# Design review: a minibinder for an Acidobacteriota CBS-domain protein

The binder covers a largely helical surface of the target, a putative signal-transduction protein with CBS domains from Acidobacteriota. Alanine, methionine, leucine and valine side chains form a nonpolar patch there, bordered by charged residues and loops.

Target sequence: MSRVRDVVHQCQLFSVEEHQSVAQVARVMAGFKVGAILVLKGDDLAGIFSERDLMTRIVLERRDPDLTPVRDVMTTDVCTIDESATPEEAMEAMQANNCRHLPVTRDGRVVAFLSMRDLMNFEVARQTEEIYHMRAYISNA

Starting binder, 67 residues: DGEFDFEELLRFAELYLDAASSDPAVREAAERELAENSEAYGRFEEYMSGFSLDTIEQLVEFLRRVL

Folding the sequences together gives this model.
């Protein structure tokens, strides 16, 4: 049975510090090609910053990204998911909380950052593998 | 919230502005590329609903400086 840890096992954890400017954080996000990133205060989860936060709290409000620390514009009402949860439970949690990303925890510590895209890609890869094995079985029967 | 990485966001924002261009060649080229990405573009349009073209131009300007 698949688990959230199986979805994220090869994913690198990307994070920034809460005092960093939005401009610095945006460059980090661009370099890692992510649309959302974990924001830490030391070792603690402080929030999530996303392209939507950039659009709604920086661009629309005409704030200076060089002078605005990410802690001022990040999303702080963050839910998490345990790594032993199922992909279905993670999707349900995203839908219930109207979010597209979940910090993944192991023993209360954040170890990964799960996106809805990660879940969809995992399911497609699983179905592709399943079809491949069914075709091999049929060809040998 | 995290639906697009910044390269995707920039490309779709550029196409969105081009589709509003007064130049028919620019507009038609953008519309063809958007049609090839209709599912993702549909999500982008919903995401941008309510923002002015000026705001989207500012987004493009910002993203070009970052990328």
């Amino acid at each position: 049975m698949s688990r959230v840890r199986d979805v994220v096992h090869q994913c690198q954890l990307f994070s920034v510090e809460e005092h960093q400017s939005v401009a610095q954080v945006a460059r980090v996000m661009a370099g890692f090609k992510v649309g959302a990133i974990l924001v830490l205060k030391g070792d603690d989860l402080a929030g999530i910053f996303s392209e939507r936060d950039l659009m709604t709290r920086i661009v629309l409000e005409r704030r200076d990204p060089d002078l605005t620390p990410v802690r001022d514009v990040m999303t702080t009402d963050v839910c998490t998911i345990d790594e032993s949860a199922t992909p279905e439970e993670a999707m349900e949690a995203m839908q219930a909380n109207n979010c597209r990303h979940l910090p993944v925890t192991r023993d209360g510590r954040v170890v990964a950052f799960l996106s809805m895209r990660d879940l969809m890609n995992f399911e497609v890869a699983r179905q592709t593998e399943e079809i491949y094995h069914m075709r091999a079985y049929i060809s040998n029967a | 919230d995290g639906e697009f990485d910044f390269e995707e966001l920039l490309r779709f924002a550029e196409l969105y502005l081009d589709a509003a261009s007064s130049d028919p060649a620019v507009r038609e080229a953008a519309e063809r590329e958007l049609a090839e990405n209709s599912e993702a573009y549909g999500r982008f349009e919903e995401y941008m609903s309510g923002f002015s073209l000026d705001t989207i131009e500012q987004l493009v300007e910002f993203l070009r400086r970052v990328l």

Initially, binder F6, M48, F51, L59 and F62 cover the patch, which includes target A26, M29, L54, M55, V59 and L60. The binder's N-terminal loop runs past target E51 and R100, while binder E7 and D54 form salt bridges with target K33 and R62, respectively.

All structures and effects on binding are computed, not measured. Each candidate mutates the parent sequence, meaning the best binder so far, and is compared with it.

## 1. T55I

With T55I, in the fourth helix, predicted affinity is essentially unchanged. Isoleucine rests against target L60 as threonine does, and a salt bridge appears between binder R65 and target D66. The mutation is not kept.

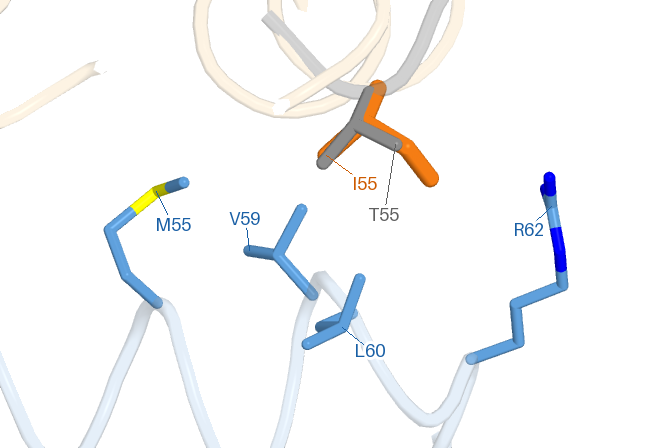
T55I near target M55, V59, L60 and R62, with the old side chain gray, the new one orange and target residues blue. Here and below, any dashes link polar atoms that lie close in one sampled model; some don't hold up in repeat predictions, and the text doesn't count them.

## 2. G2P and Y47L

Together, G2P and Y47L rank far worse and are dropped. In the parent sequence, the G2 backbone hydrogen-bonds to target E51, and Y47 lies against target E51 and R52. The candidate cannot be placed reliably. Proline, rigid and lacking an amide hydrogen, may disrupt the N-terminal loop, but neither mutation is tested alone.

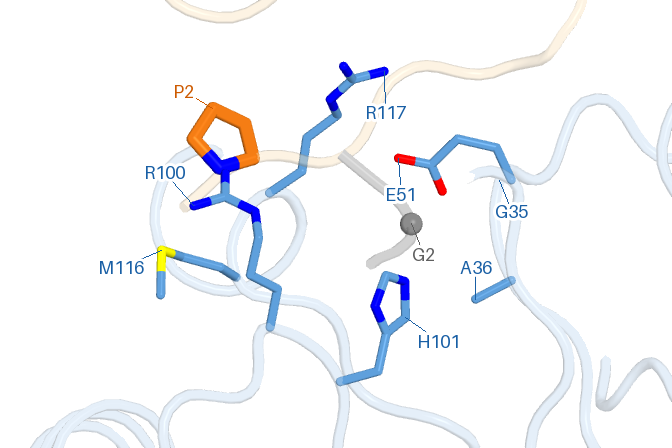
G2P, overlaid on the parent's pose, with target G35, A36, E51, R100, H101, M116 and R117.

## 3. L9F and F51T

L9F with F51T is predicted to destabilize the complex greatly, so neither is kept. Beforehand, binder L9 touches target E51 and binder F51 covers target M55 and L60; afterwards, no dependable binding geometry emerges. Either crowding in the first helix or lost nonpolar cover could be responsible.

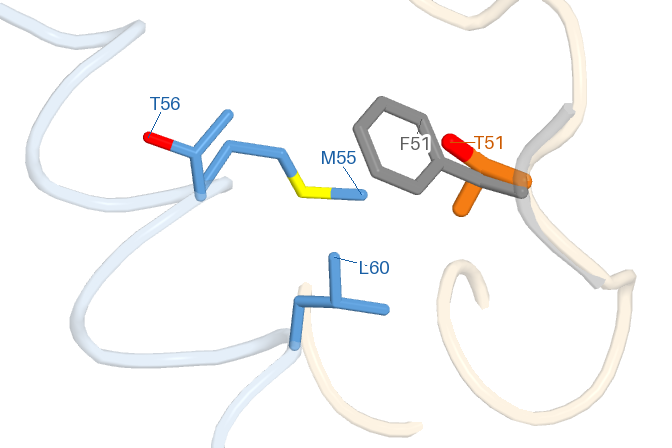
F51T, overlaid on the parent's pose, with target M55, T56 and L60.

## 4. E3M

E3M ranks about the same and is set aside. Methionine retains the backbone hydrogen bond to target E51 and the contact with target R100. The bond to target R117 disappears, while binder D1 gains one to target S50. The negative charge here seems dispensable.

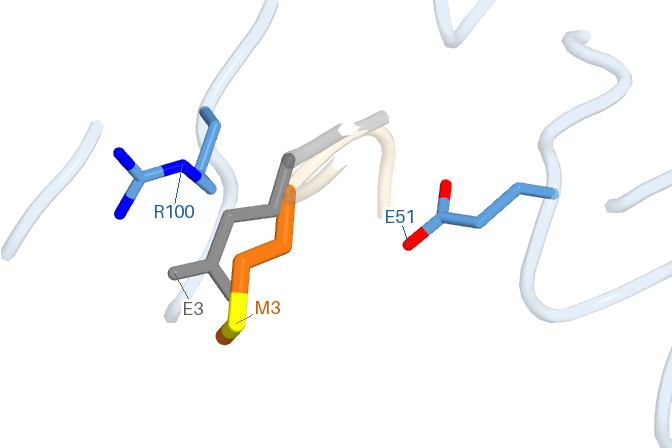
E3M beside target E51 and R100.

## 5. T55Q

Predicted affinity is higher with T55Q, which enters the parent sequence. Where threonine simply leans on target L60, glutamine also hydrogen-bonds to its backbone and lies against target R62. Binder F51 gains contact with target V59, and binder Q58 loses its bond to target R62.

Binder R65 also pairs with target D66, but that brings no evident benefit in candidate 1. The reach of glutamine's amide is therefore the likelier explanation.

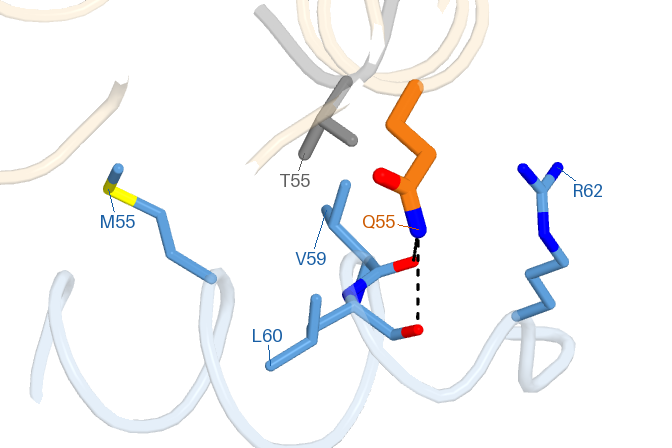
T55Q among target M55, V59, L60 and R62.

## 6. Y47L and S49A

The modelled interface improves with Y47L and S49A, and both carry forward. Leucine, in the third helix, meets target R52 and M55 just as tyrosine does, while loop position 49 has no persistent target contact either way. The contacts do not explain the gain. Leucine's acceptability here does point to G2P as the problem in candidate 2.

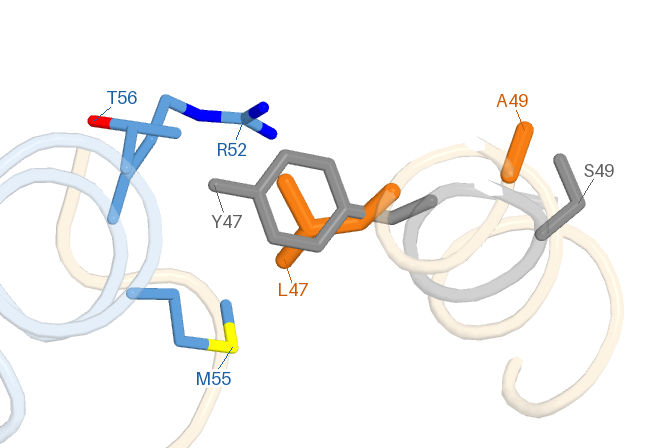
Y47L and S49A with target R52, M55 and T56.

## 7. Q55S

Q55S is expected to reduce affinity, so glutamine stays. Its hydrogen bonds to the backbone of target V59 and L60 vanish, and serine only grazes target V59 and R62. Binder F6 also loses contact with target A30. Serine is polar but apparently too short to span the gap.

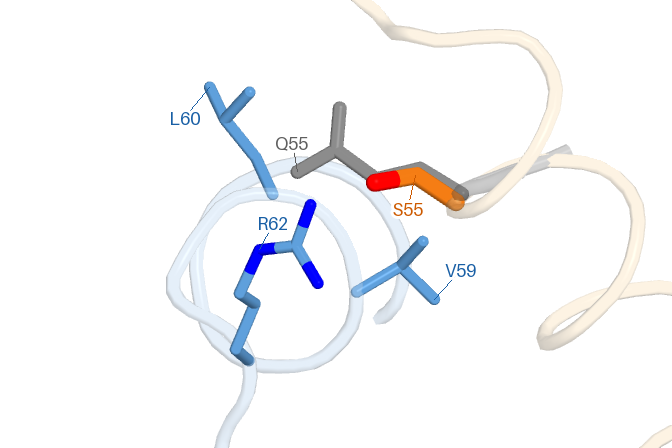
Q55S facing target V59, L60 and R62.

## 8. G2Y

G2Y leaves predicted affinity about level and is not adopted. Tyrosine makes only glancing contacts, and backbone hydrogen bonds are lost from binder positions 2 and 3 to target E51 and from binder D1 to target H101. Binder E3 instead bonds to target G35 and H101, a rearrangement that may compensate.

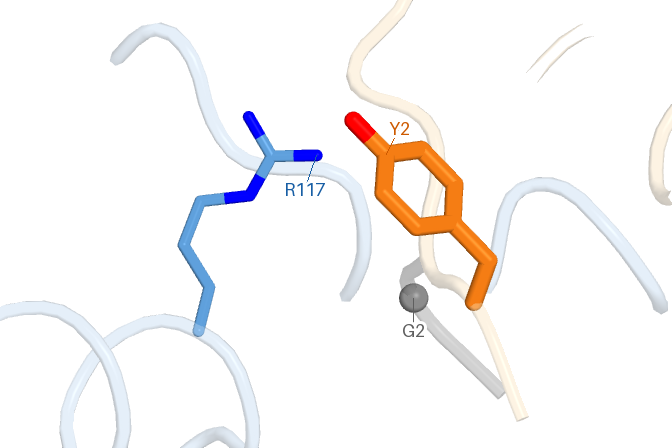
G2Y near target R117, with the old binder overlaid on the new pose.

## 9. M48A and F51V

M48A and F51V together are predicted to stabilize the complex, and both join the parent sequence. Alanine scarcely reaches target M55, against which methionine sits, and valine keeps target L60 while giving up M55 and V59. Binder F6 and L9 lose contact with target A30 and M55, respectively.

These losses do not account for the gain. Smaller side chains might let the third helix and following loop settle more comfortably, though neither mutation can be credited separately.

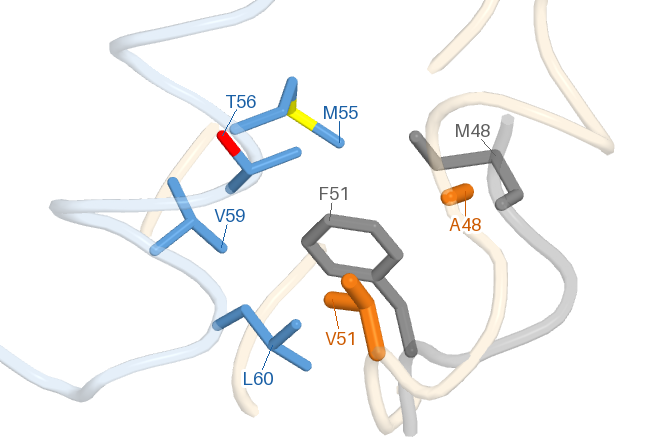
F51V and M48A with target M55, T56, V59 and L60.

## 10. D1G

The modelled interface is no better or worse with D1G, and aspartate stays. It touches target C99 and hydrogen-bonds to the backbone of target R100, whereas glycine merely brushes the area. Those terminal contacts appear to add little.

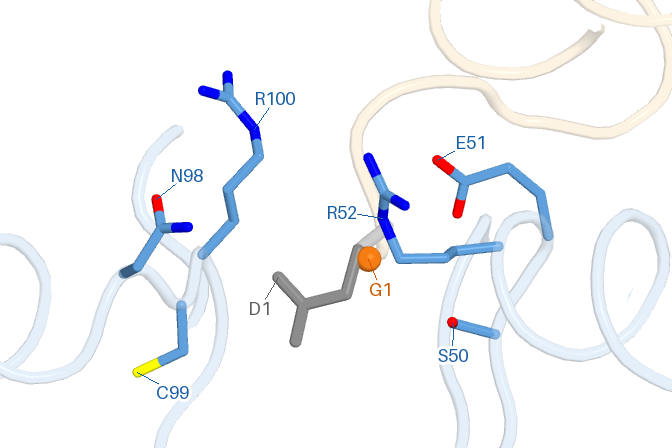
D1G near target S50, E51, R52, N98, C99 and R100.

## 11. S52G

S52G makes no appreciable difference to predicted affinity and is left out. Glycine gives up the loop serine's hydrogen bond to target R62. That bond may be worth little because water can satisfy the same groups.

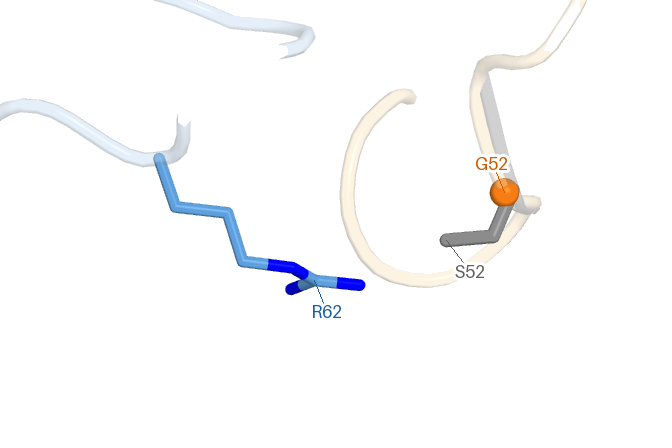
S52G beside target R62.

## 12. V51Y

With V51Y the modelled interface deteriorates, so valine remains. Tyrosine extends the contact from target L60 to M55 and V59 and hydrogen-bonds to the target M55 backbone. Elsewhere, binder E3 comes close to the similarly charged target E51. That repulsion, or strain from fitting a ring, could outweigh the added contacts.

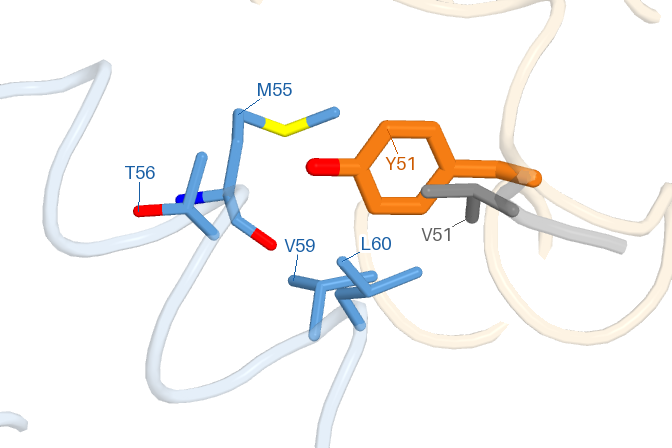
V51Y among target M55, T56, V59 and L60.

## 13. D1G and L67N

Combining D1G and L67N produces a similar ranking, and neither is retained. Glycine again gives up the hold on target C99 and R100, and asparagine only skims target A30, where leucine rests. Binder D5 gains contact with target K33. Both chain ends seem to tolerate looser contact.

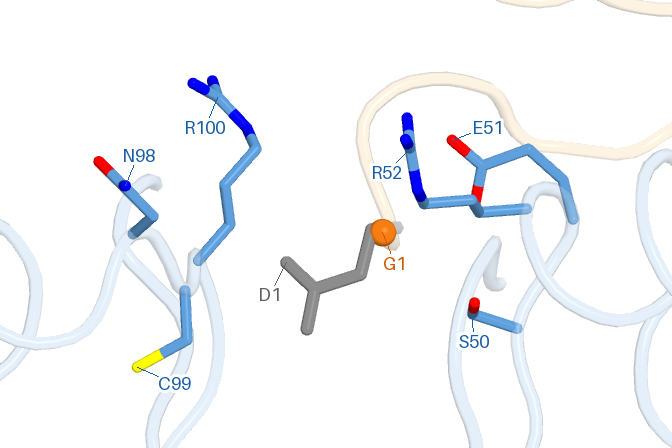
D1G with target S50, E51, R52, N98, C99 and R100.

## 14. L47V and R65H

Predicted affinity is far lower with L47V and R65H, and both are discarded. In the parent sequence, L47 lies against target R52 and M55, while R65 pairs with target D66 despite the nearby positive charge of target R27. The candidate's placement is uncertain. Valine is shorter and less suited to helices, and histidine is mostly uncharged, so either could contribute.

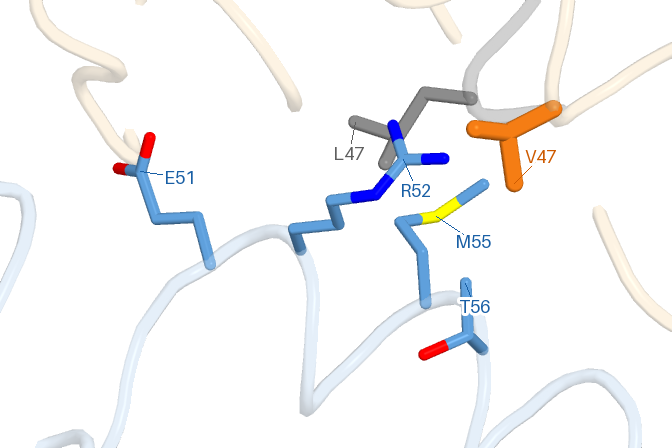
L47V near target E51, R52, M55 and T56.

## 15. D1L and F4I

The pair D1L and F4I ranks worse and is not kept. Leucine leaves target C99 and R100 for a faint contact with target R117. Isoleucine makes a backbone hydrogen bond to target E51 in place of phenylalanine's packing. Since D1G is tolerated, losing the ring is a plausible cause, although leucine may carry its own cost.

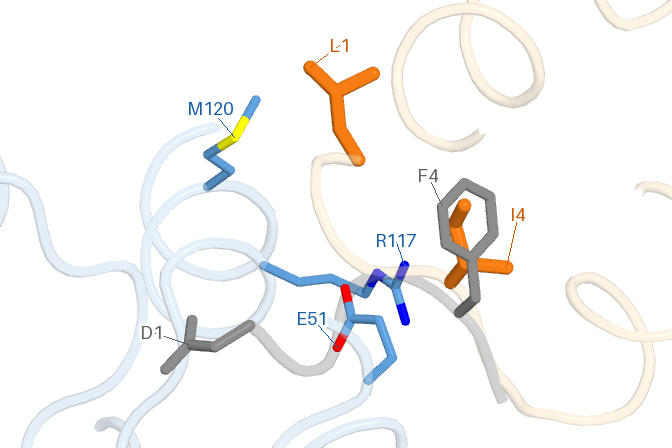
D1L and F4I with target E51, R117 and M120, the old binder overlaid on the new pose.

## 16. G2Y and E33H

G2Y plus E33H is expected to leave affinity much the same, and the parent sequence stands. The backbone bond at binder position 2 shifts from target E51 to R100. Binder D1 loses its contacts, and binder E3 trades target E51 for G35 and H101, again suggesting an adaptable loop. Position 33, in the binder's second helix, makes no lasting target contact in either form.

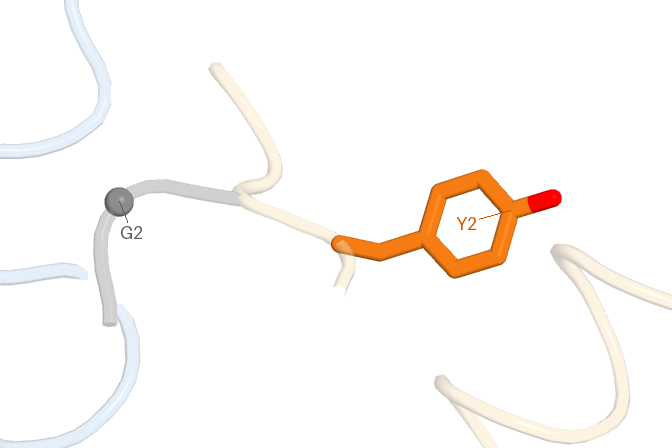
G2Y, with the old binder overlaid on the new pose and no target residue close enough to draw.

## 17. L67W

L67W is predicted to destabilize the complex severely and is rejected. The terminal leucine sits against target A30, whereas the tryptophan candidate has no trustworthy placement. Given that asparagine is tolerated in candidate 13, excess bulk is a likelier cause than the loss of leucine's contact.

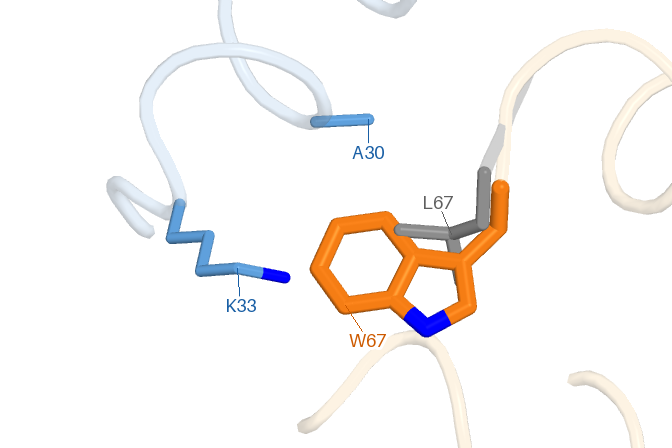
L67W beside target A30 and K33.

## 18. D5N and E45R

With D5N and E45R, the modelled interface holds steady, and neither carries forward. Aspartate's packing against target V34 gives way to slight contact with target K33, V34 and G35. Binder position 45 has no consistent target partner before or after, so neither original charge appears essential.

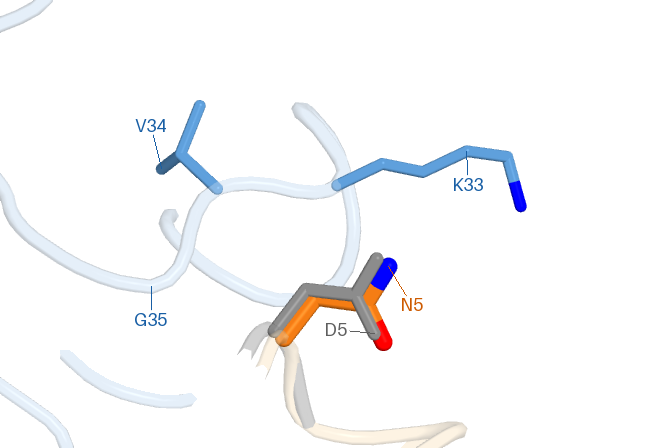
D5N near target K33, V34 and G35.

## 19. F4N and A49D

F4N with A49D lowers predicted affinity and is not adopted. Asparagine hydrogen-bonds to target E51 instead of packing against it, while binder D1 loses target C99 and R100 and binder G2 loses target E51. Aspartate at position 49 lacks alanine's light touch on target L60. The result fits a role for the binder's F4 ring without isolating it.

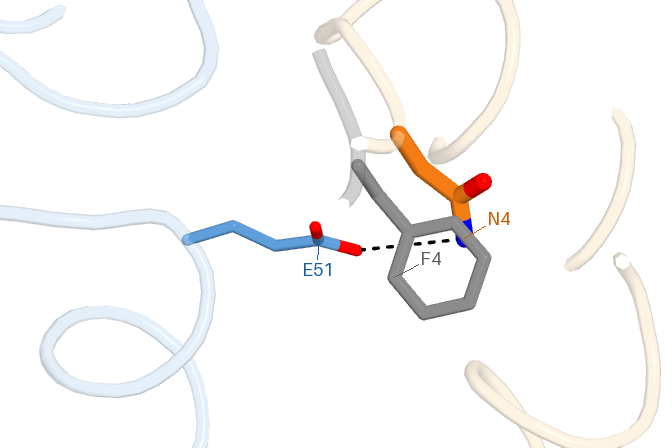
F4N beside target E51.

## The resulting design and what the target favors

Candidate 9 is the best overall. It carries Y47L, M48A, S49A, F51V and T55Q, ranks far better than the starting binder and has a confidently predicted interface.

Final sequence: DGEFDFEELLRFAELYLDAASSDPAVREAAERELAENSEAYGRFEELAAGVSLDQIEQLVEFLRRVL

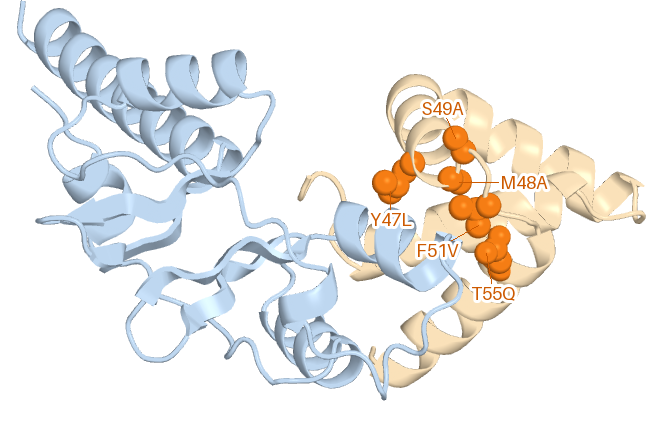
The final complex, with the target pale blue, the binder pale orange and side chains that differ from the start as orange spheres.

The predictions favor a nonpolar core with polar edges. Binder F6, F62 and V66 cover the area around target A26, while binder L47, V51 and L59 cover target M55, V59 and L60. Binder E7, D54 and R65 pair with target K33, R62 and D66, respectively. The roles of binder F6, E7, D54, L59, F62 and V66 rest on modelled contacts alone, since none is mutated.

The clearest preference is at binder position 55, for a polar side chain long enough to reach the backbone of target V59 and L60, as glutamine does. Nearby, the predictions favor leucine at 47, alanines at 48 and 49 and valine at 51, though these gains come from paired mutations. They also lean toward keeping phenylalanine at 4.

The predictions disfavor tyrosine at binder position 51, serine at 55 and tryptophan at 67, as well as L9F with F51T, L47V with R65H and, probably, proline at 2. On this surface, fit appears to matter more than added bulk.